# Mutating a minibinder against a DUF86 protein

The target is a DUF86 domain-containing protein from the Bacteroidota/Chlorobiota group.

Target sequence: MSKRKPDVYLQDILESIKHIQTFLDGVSENEFYKNVEKQDAVLRRLEIIGEAVKHLPEEIRENHPDIPWRQIAGIRDIIIHEYFGVTLEMIWVVTTEDILDLKTKVEELIKSNH

Starting minibinder: MIDYDEVEDRLGDLFKEGMYYFSYVLKYYMKGDLESFREAVEDFYEVYDEFMELAEYLYSKRPAAVAFLGKYFNMPKRKVEELERRVQ

Folding the sequences together gives this model.
Amino acid sequence: MSKRKPDVYLQDILESIKHIQTFLDGVSENEFYKNVEKQDAVLRRLEIIGEAVKHLPEEIRENHPDIPWRQIAGIRDIIIHEYFGVTLEMIWVVTTEDILDLKTKVEELIKSNH
Amino acid sequence: MIDYDEVEDRLGDLFKEGMYYFSYVLKYYMKGDLESFREAVEDFYEVYDEFMELAEYLYSKRPAAVAFLGKYFNMPKRKVEELERRVQ
């Protein structure tokens, strides 16, 4: 009885999204900009999501081209360092917009992969 | 034979180059060094223009990646435009 390897990584993505949602529960955009601990916690979870995507079978990525898998896999490199003020806006938009879209699509992937 | 993964990686590299020049736009703006600021802005726009050309080429094959990177390249572009207005 082997476990399904893709489902493990898809669940890791969902768990990381749930953690981000918990970290930001009741947090306004202005409060996020002032809270370095929450900024760091969110960045760590985005990195975990990127690493989990790297482990997905290529077939899943090829069959779902509506998800920018390669860019998600390198998401930490997109939003980190030297971009200070713009970096915080990018993190906020990723975690309040793109991550919700990703959650929905990953949930559909899990249901279709019985 | 075109390897669209390599084209997409090149698009991502252009994004990273754009963010590199954006950091100098911010640095020189904050220092009040207008000559260096304008040079950094020119370098930023050169990379942005190259990004847009490659994005247009890649869009039919990788629309999700193009949309994602374009969304996040436009944030610093709008900031650069704002800073340009402030120095006039």
């Amino acid at each position: 009885m082997s476990k399904r390897k893709p489902d493990v990584y898809l669940q890791d993505i969902l768990e990381s999204i749930k953690h981000i949602q918990t970290f930001l529960d009741g947090v306004s955009e202005n409060e996020f900009y002032k809270n370095v601990e929450k900024q760091d916690a969110v960045l760590r979870r985005l990195e975990i999501i990127g690493e989990a995507v790297k482990h997905l079978p290529e077939e899943i990525r090829e069959n779902h081209p509506d998800i920018p898998w390669r860019q998600i896999a390198g998401i930490r490199d997109i939003i980190i360092h030297e971009y200070f003020g713009v970096t915080l806006e990018m993190i906020w938009v990723v975690t309040t917009e793109d991550i919700l879209d990703l959650k929905t699509k990953v949930e559909e992937l899990i249901k279709s992969n019985h | 034979m075109i390897d669209y993964d390599e084209v997409e990686d090149r698009l991502g590299d252009l994004f990273k180059e754009g963010m590199y020049y954006f950091s100098y736009v911010l640095k020189y703006y904050m220092k009040g060094d207008l000559e260096s600021f304008r040079e950094a802005v020119e370098d930023f726009y050169e990379v942005y223009d190259e990004f847009m050309e490659l994005a247009e080429y890649l869009y039919s094959k990788r629309p999700a990646a193009v949309a994602f990177l374009g969304k996040y390249f436009n944030m610093p572009k709008r900031k650069v435009e704002e800073l340009e207005r402030r120095v006039q």

All the structures and binding changes here are predictions from a computational model, not laboratory observations.

## Step 1: E to F at position 8, K to E at 16, L to T at 69

This triple variant is predicted to bind the target worse than the starting design. Originally, the binder's E8 lies against target R70 and hydrogen-bonds to target Q71, its K16 forms a salt bridge with target D77, and its L69 touches target Q71. The variant cannot be placed reliably, and no single mutation can be blamed. The starting design remains the parent sequence.

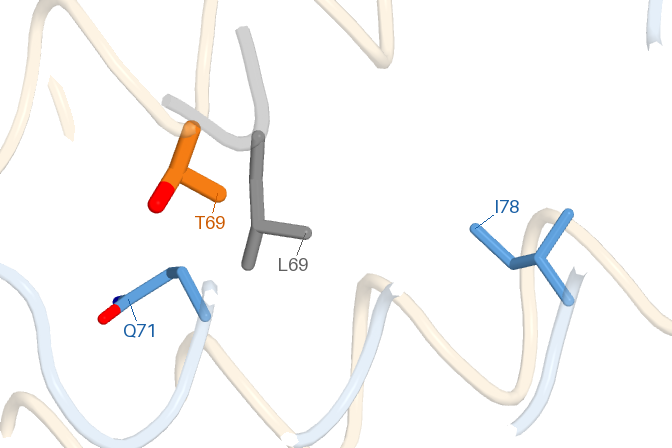
L to T at position 69 beside target Q71 and I78, with the old side chain in gray, the new one in orange and target residues in blue. Throughout, dashed lines are the polar contacts of just the one model drawn; some don't hold up in repeat predictions, and the text doesn't count them.

## Step 2: K to S at position 16

Applied to the parent sequence, this mutation is predicted to be binding-neutral. The short serine gives up the lysine's salt bridge to target D77. Elsewhere in the binder's first helix, D5 loses its salt bridge to target R70 while E8 gains one. The D77 pairing seems dispensable, though that swap may mask a cost. The parent keeps K16.

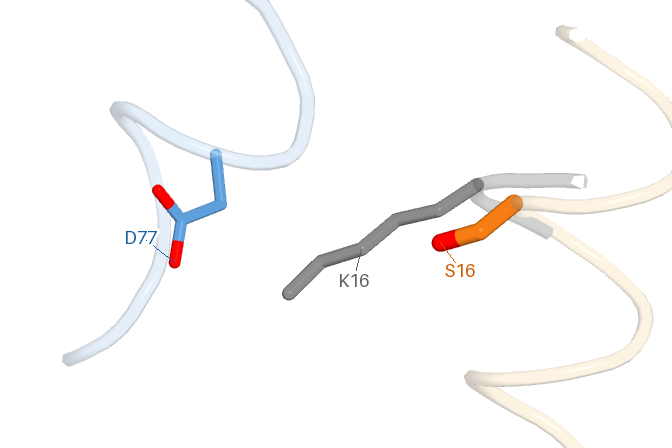
K to S at position 16, with target D77.

## Step 3: F to E at position 15

With glutamate here, the binder's predicted affinity falls. F15, in the first helix, rests against target I78, and the variant has no dependable binding position. A charged group is probably a poor partner for that greasy isoleucine. F15 stays.

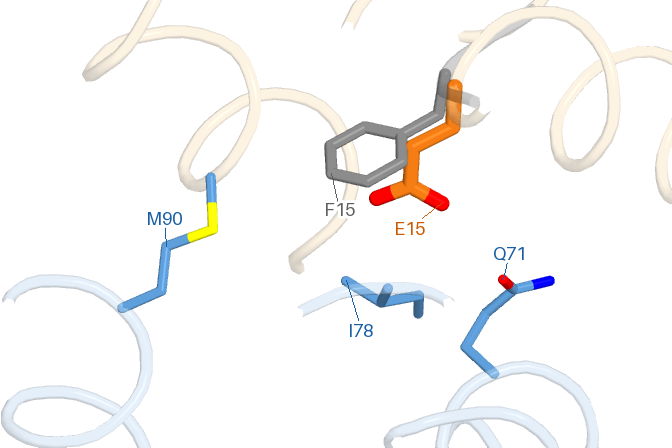
F to E at position 15, laid onto the earlier design's pose, with target Q71, I78 and M90.

## Step 4: F to Y at position 15

The tyrosine variant is predicted to bind better. Its ring keeps the contact with target I78 and its hydroxyl allows a hydrogen bond to that residue's backbone, a likely source of the gain.

Other binder residues adjust too: F68 reaches target I75, L69 reaches I78, and E8 forms a salt bridge with R70, while D5 and M75 lose their packing against R70 and V93, respectively. This variant becomes the parent sequence.

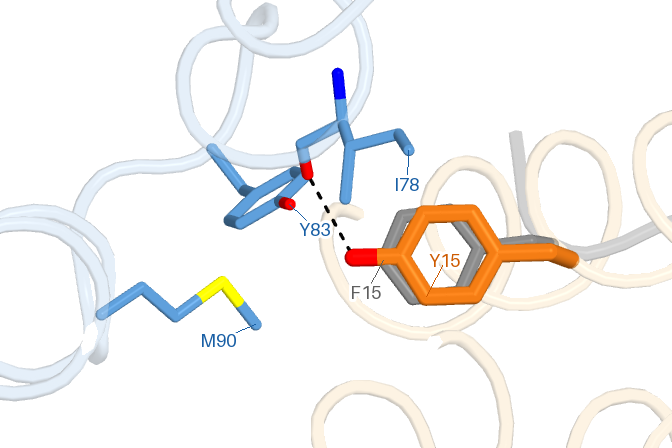
F to Y at position 15, with target I78, Y83 and M90.

## Step 5: D to Y at position 9

In the model, this mutation is binding-neutral. The binder's D9 trades a salt bridge with target R70 for a tyrosine lying against it, and binder R62 ends up near that same positive charge. Contact between an aromatic ring and arginine may make up for the lost charge pair. The parent keeps D9.

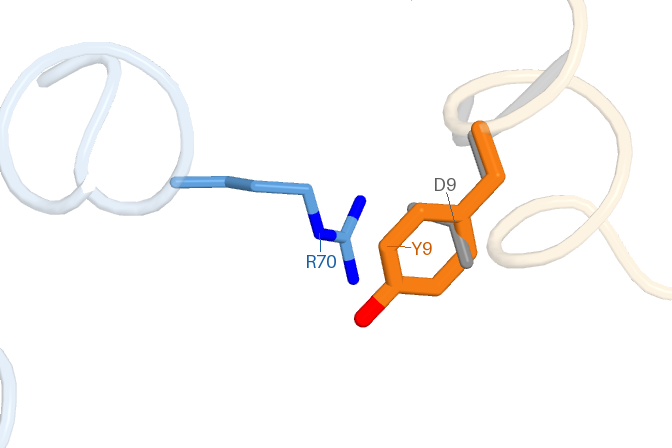
D to Y at position 9, with target R70.

## Step 6: L to F at position 26

With phenylalanine here, predicted affinity stays about where it was. L26, further along the first helix, only grazes target Y83 and G85, while the larger ring settles against target F84. That contact at the edge of the interface apparently adds little, and L26 is retained.

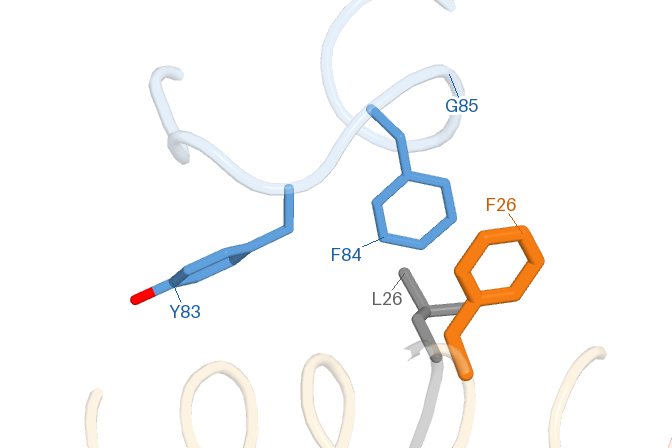
L to F at position 26, with target Y83, F84 and G85.

## Step 7: L to M at position 69, K to Y at 71, Y to V at 72

This variant is predicted to bind far worse. All three positions lie in the binder's third helix. In the parent, L69 touches target Q71 and I78, and K71 pairs with the acidic E97 and D98. Y72 nestles against target M90, V93 and V94, hydrogen-bonding to D98 and the V94 backbone.

The model finds no convincing complex for the variant. Losing both a positive charge and a well-anchored ring could explain that, but the effects cannot be separated here. None of these mutations is kept.

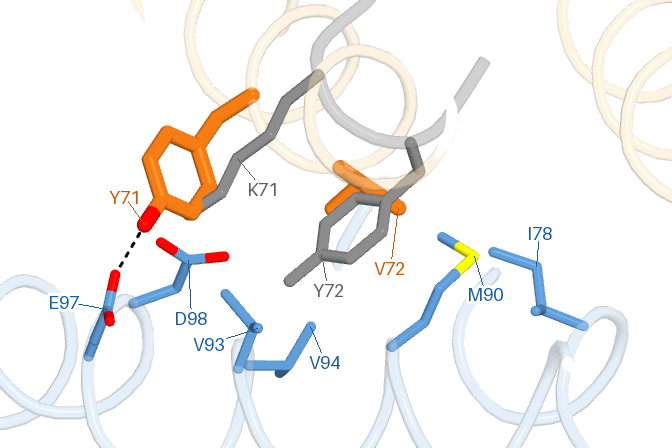
Y to V at position 72 and K to Y at position 71, with target I78, M90, V93, V94, E97 and D98.

## Step 8: E to K at position 8

This charge reversal strongly disfavors binding in the model. The parent's E8 forms a salt bridge with target R70 and a hydrogen bond with target Q71, whereas the variant's placement is uncertain. Lysine would put a positive charge beside the arginine, probably turning attraction into repulsion. E8 stays.

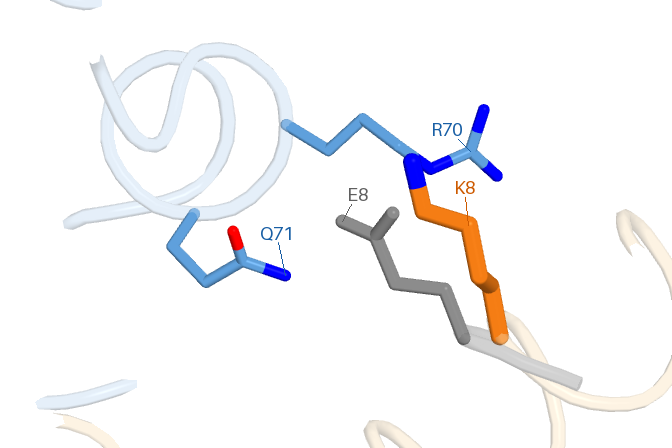
E to K at position 8, laid onto the earlier design's pose, with target R70 and Q71.

## Step 9: F to Q at position 68

With glutamine here, computed affinity falls sharply. F68 reaches from the third helix into a largely nonpolar patch of the target, touching P68, Q71, I75, I78 and D98. No reliable arrangement emerges without it, plausibly because a flexible polar side chain cannot fill that space as a ring does. The parent keeps F68.

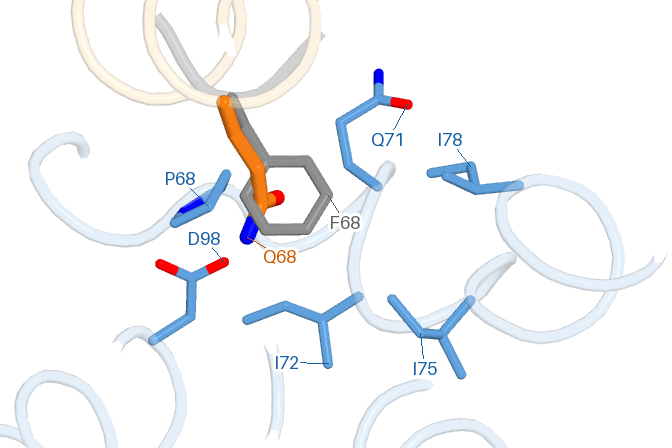
F to Q at position 68, with target P68, Q71, I72, I75, I78 and D98.

## Step 10: E to Q at position 8

The glutamine variant is expected to bind worse. It still lies against target R70, but both the salt bridge and the hydrogen bond to target Q71 are gone. Since glutamine is nearly the same shape as glutamate, the negative charge appears to be what matters. The mutation is dropped.

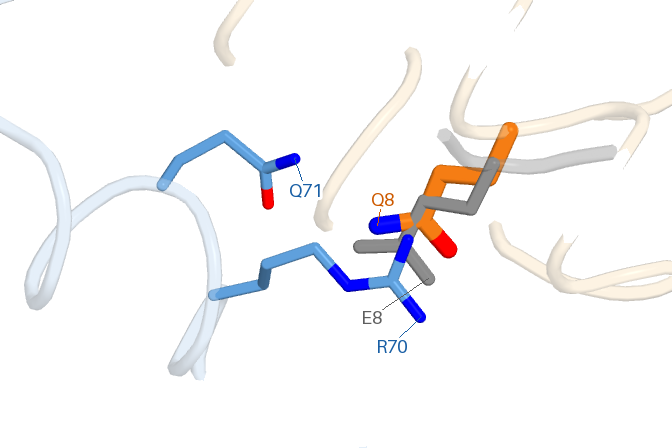
E to Q at position 8, with target R70 and Q71.

## Step 11: Y to N at position 72

Applied to the parent sequence, this mutation heavily disfavors predicted binding, and the model can no longer position the binder with confidence. Asparagine can hydrogen-bond, but is probably too short and polar to cover target M90, V93 and V94 while reaching D98. This suggests that losing Y72 also contributed in step 7. The tyrosine stays.

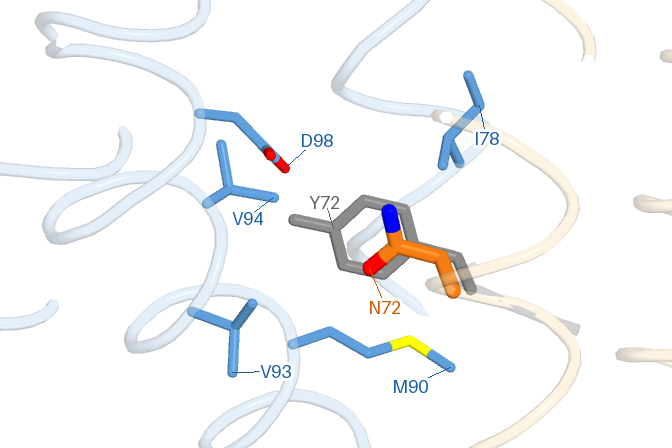
Y to N at position 72, with target I78, M90, V93, V94 and D98.

## Step 12: E to Y at position 8

With tyrosine here, modelled affinity drops steeply, and no trustworthy complex forms. A bulky, neutral ring cannot reproduce the salt bridge to target R70 and may also crowd target Q71. A substitution tolerated at position 9 is thus costly next door. The parent keeps E8.

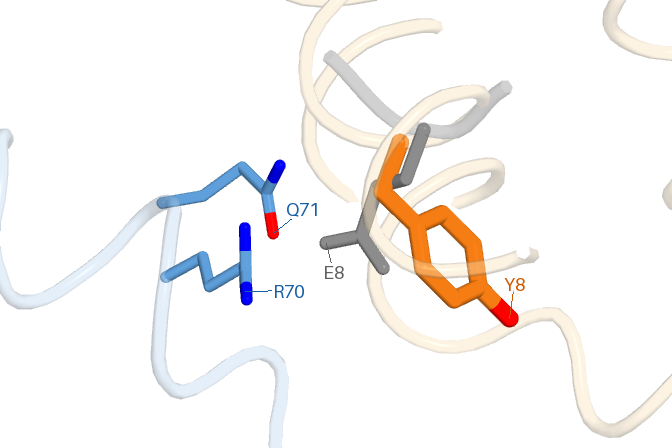
E to Y at position 8, with target R70 and Q71.

## Step 13: F to V at position 68

The valine variant is predicted to bind worse, with its position on the target unresolved. Valine is hydrophobic, which may be why it costs less than glutamine, but it is probably too small to span the patch from target P68 to I78. F68 is retained.

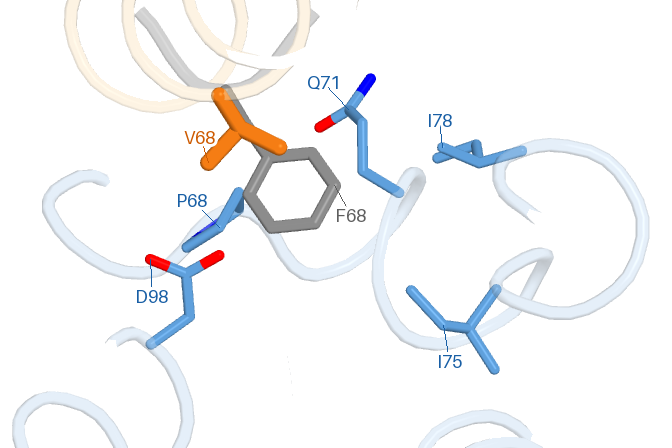
F to V at position 68, with target P68, Q71, I75, I78 and D98.

## Step 14: M to R at position 30

According to the model, this mutation favors binding. Neither side chain makes a lasting contact with the target from this spot in the first helix, and the only gain is that binder M75 touches target V93 again. The contacts offer no clear explanation. R30 joins the parent sequence.

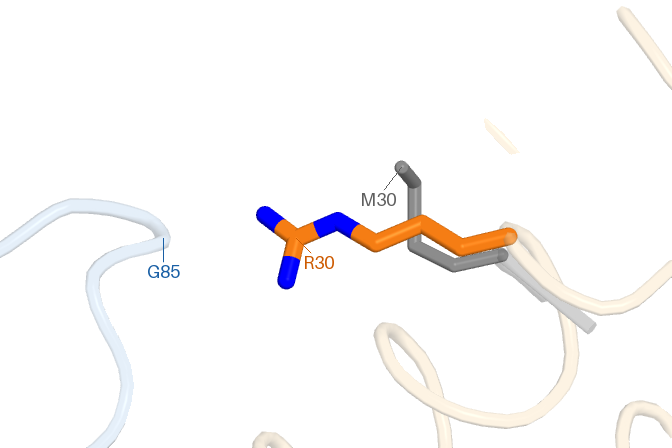
M to R at position 30, with target G85.

## Step 15: L to F at position 69

With phenylalanine here, predicted affinity falls. The ring touches target Q71 and I78 just as leucine does, but the neighboring binder residue F68 loses contact with target D98. The extra bulk may nudge that important ring out of place. L69 stays.

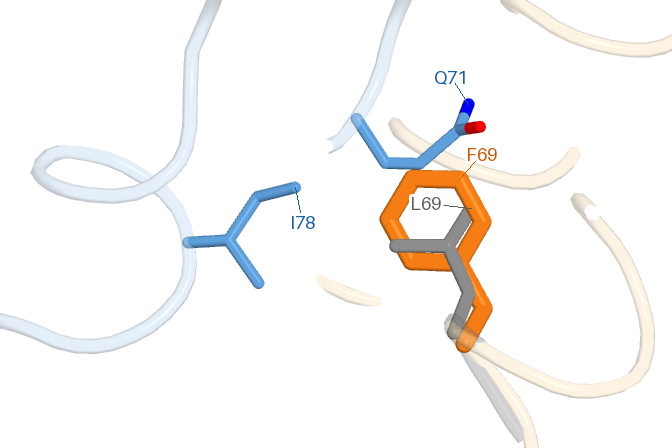
L to F at position 69, with target Q71 and I78.

## Step 16: L to I at position 26, A to K at 67, F to A at 73

This triple variant is predicted to bind better. Where L26 only brushes target G85, I26 rests against target Y83. Positions 67 and 73, in the third helix, make no consistent target contact before or after.

Elsewhere, binder Y15 gains a hydrogen bond to target H81, M19 meets target M90, and K71 meets target V93. The binder may be seating more snugly, though no one mutation can take the credit. All three are carried forward.

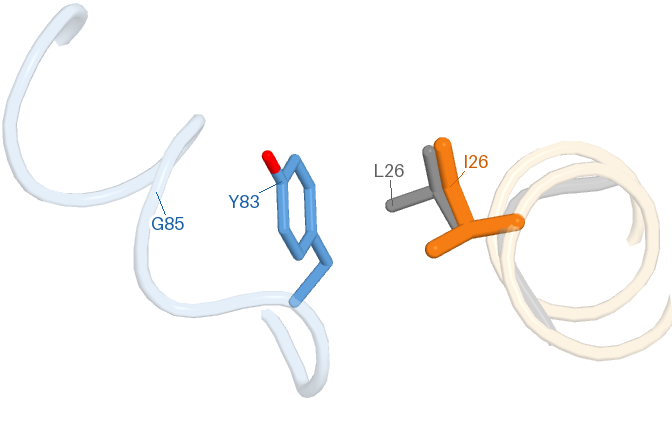
L to I at position 26, with target Y83 and G85.

## The final design

Step 16 gives the best design overall, predicted to bind far better than the start, with a confidently modelled interface. It carries Y15, I26, R30, K67 and A73, and here R30 also touches target Y83.

Final sequence: MIDYDEVEDRLGDLYKEGMYYFSYVIKYYRKGDLESFREAVEDFYEVYDEFMELAEYLYSKRPAAVKFLGKYANMPKRKVEELERRVQ

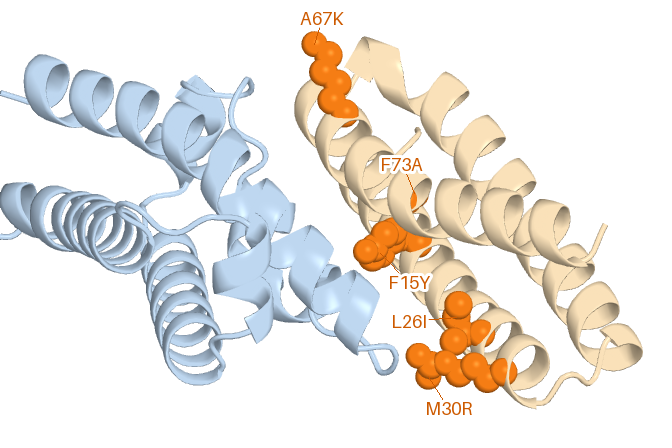
The whole final complex, with the target in pale blue, the binder in pale orange and side chains that differ from the start as orange spheres.

## What this target wants from a binder

The predictions favor large aromatic side chains on the target's nonpolar surfaces. Binder position 68 suits phenylalanine, against target P68, I75 and I78. Position 72 suits tyrosine, which covers target M90, V93 and V94 while hydrogen-bonding to D98 and the backbone. Position 15 prefers tyrosine, whose hydroxyl can reach the backbone of target I78.

Charge matters most clearly at binder position 8, where the model favors glutamate facing target R70 and Q71. Binder K71 complements target E97 and D98, though it is never tested alone. Positions 9, 16 and 26 look more forgiving, and arginine is favored at 30 for reasons that remain unclear.

The predictions argue against neutral or positive residues at binder position 8, an acid at 15, smaller side chains in place of the rings at 68 and 72, and a bulky ring in place of leucine at 69.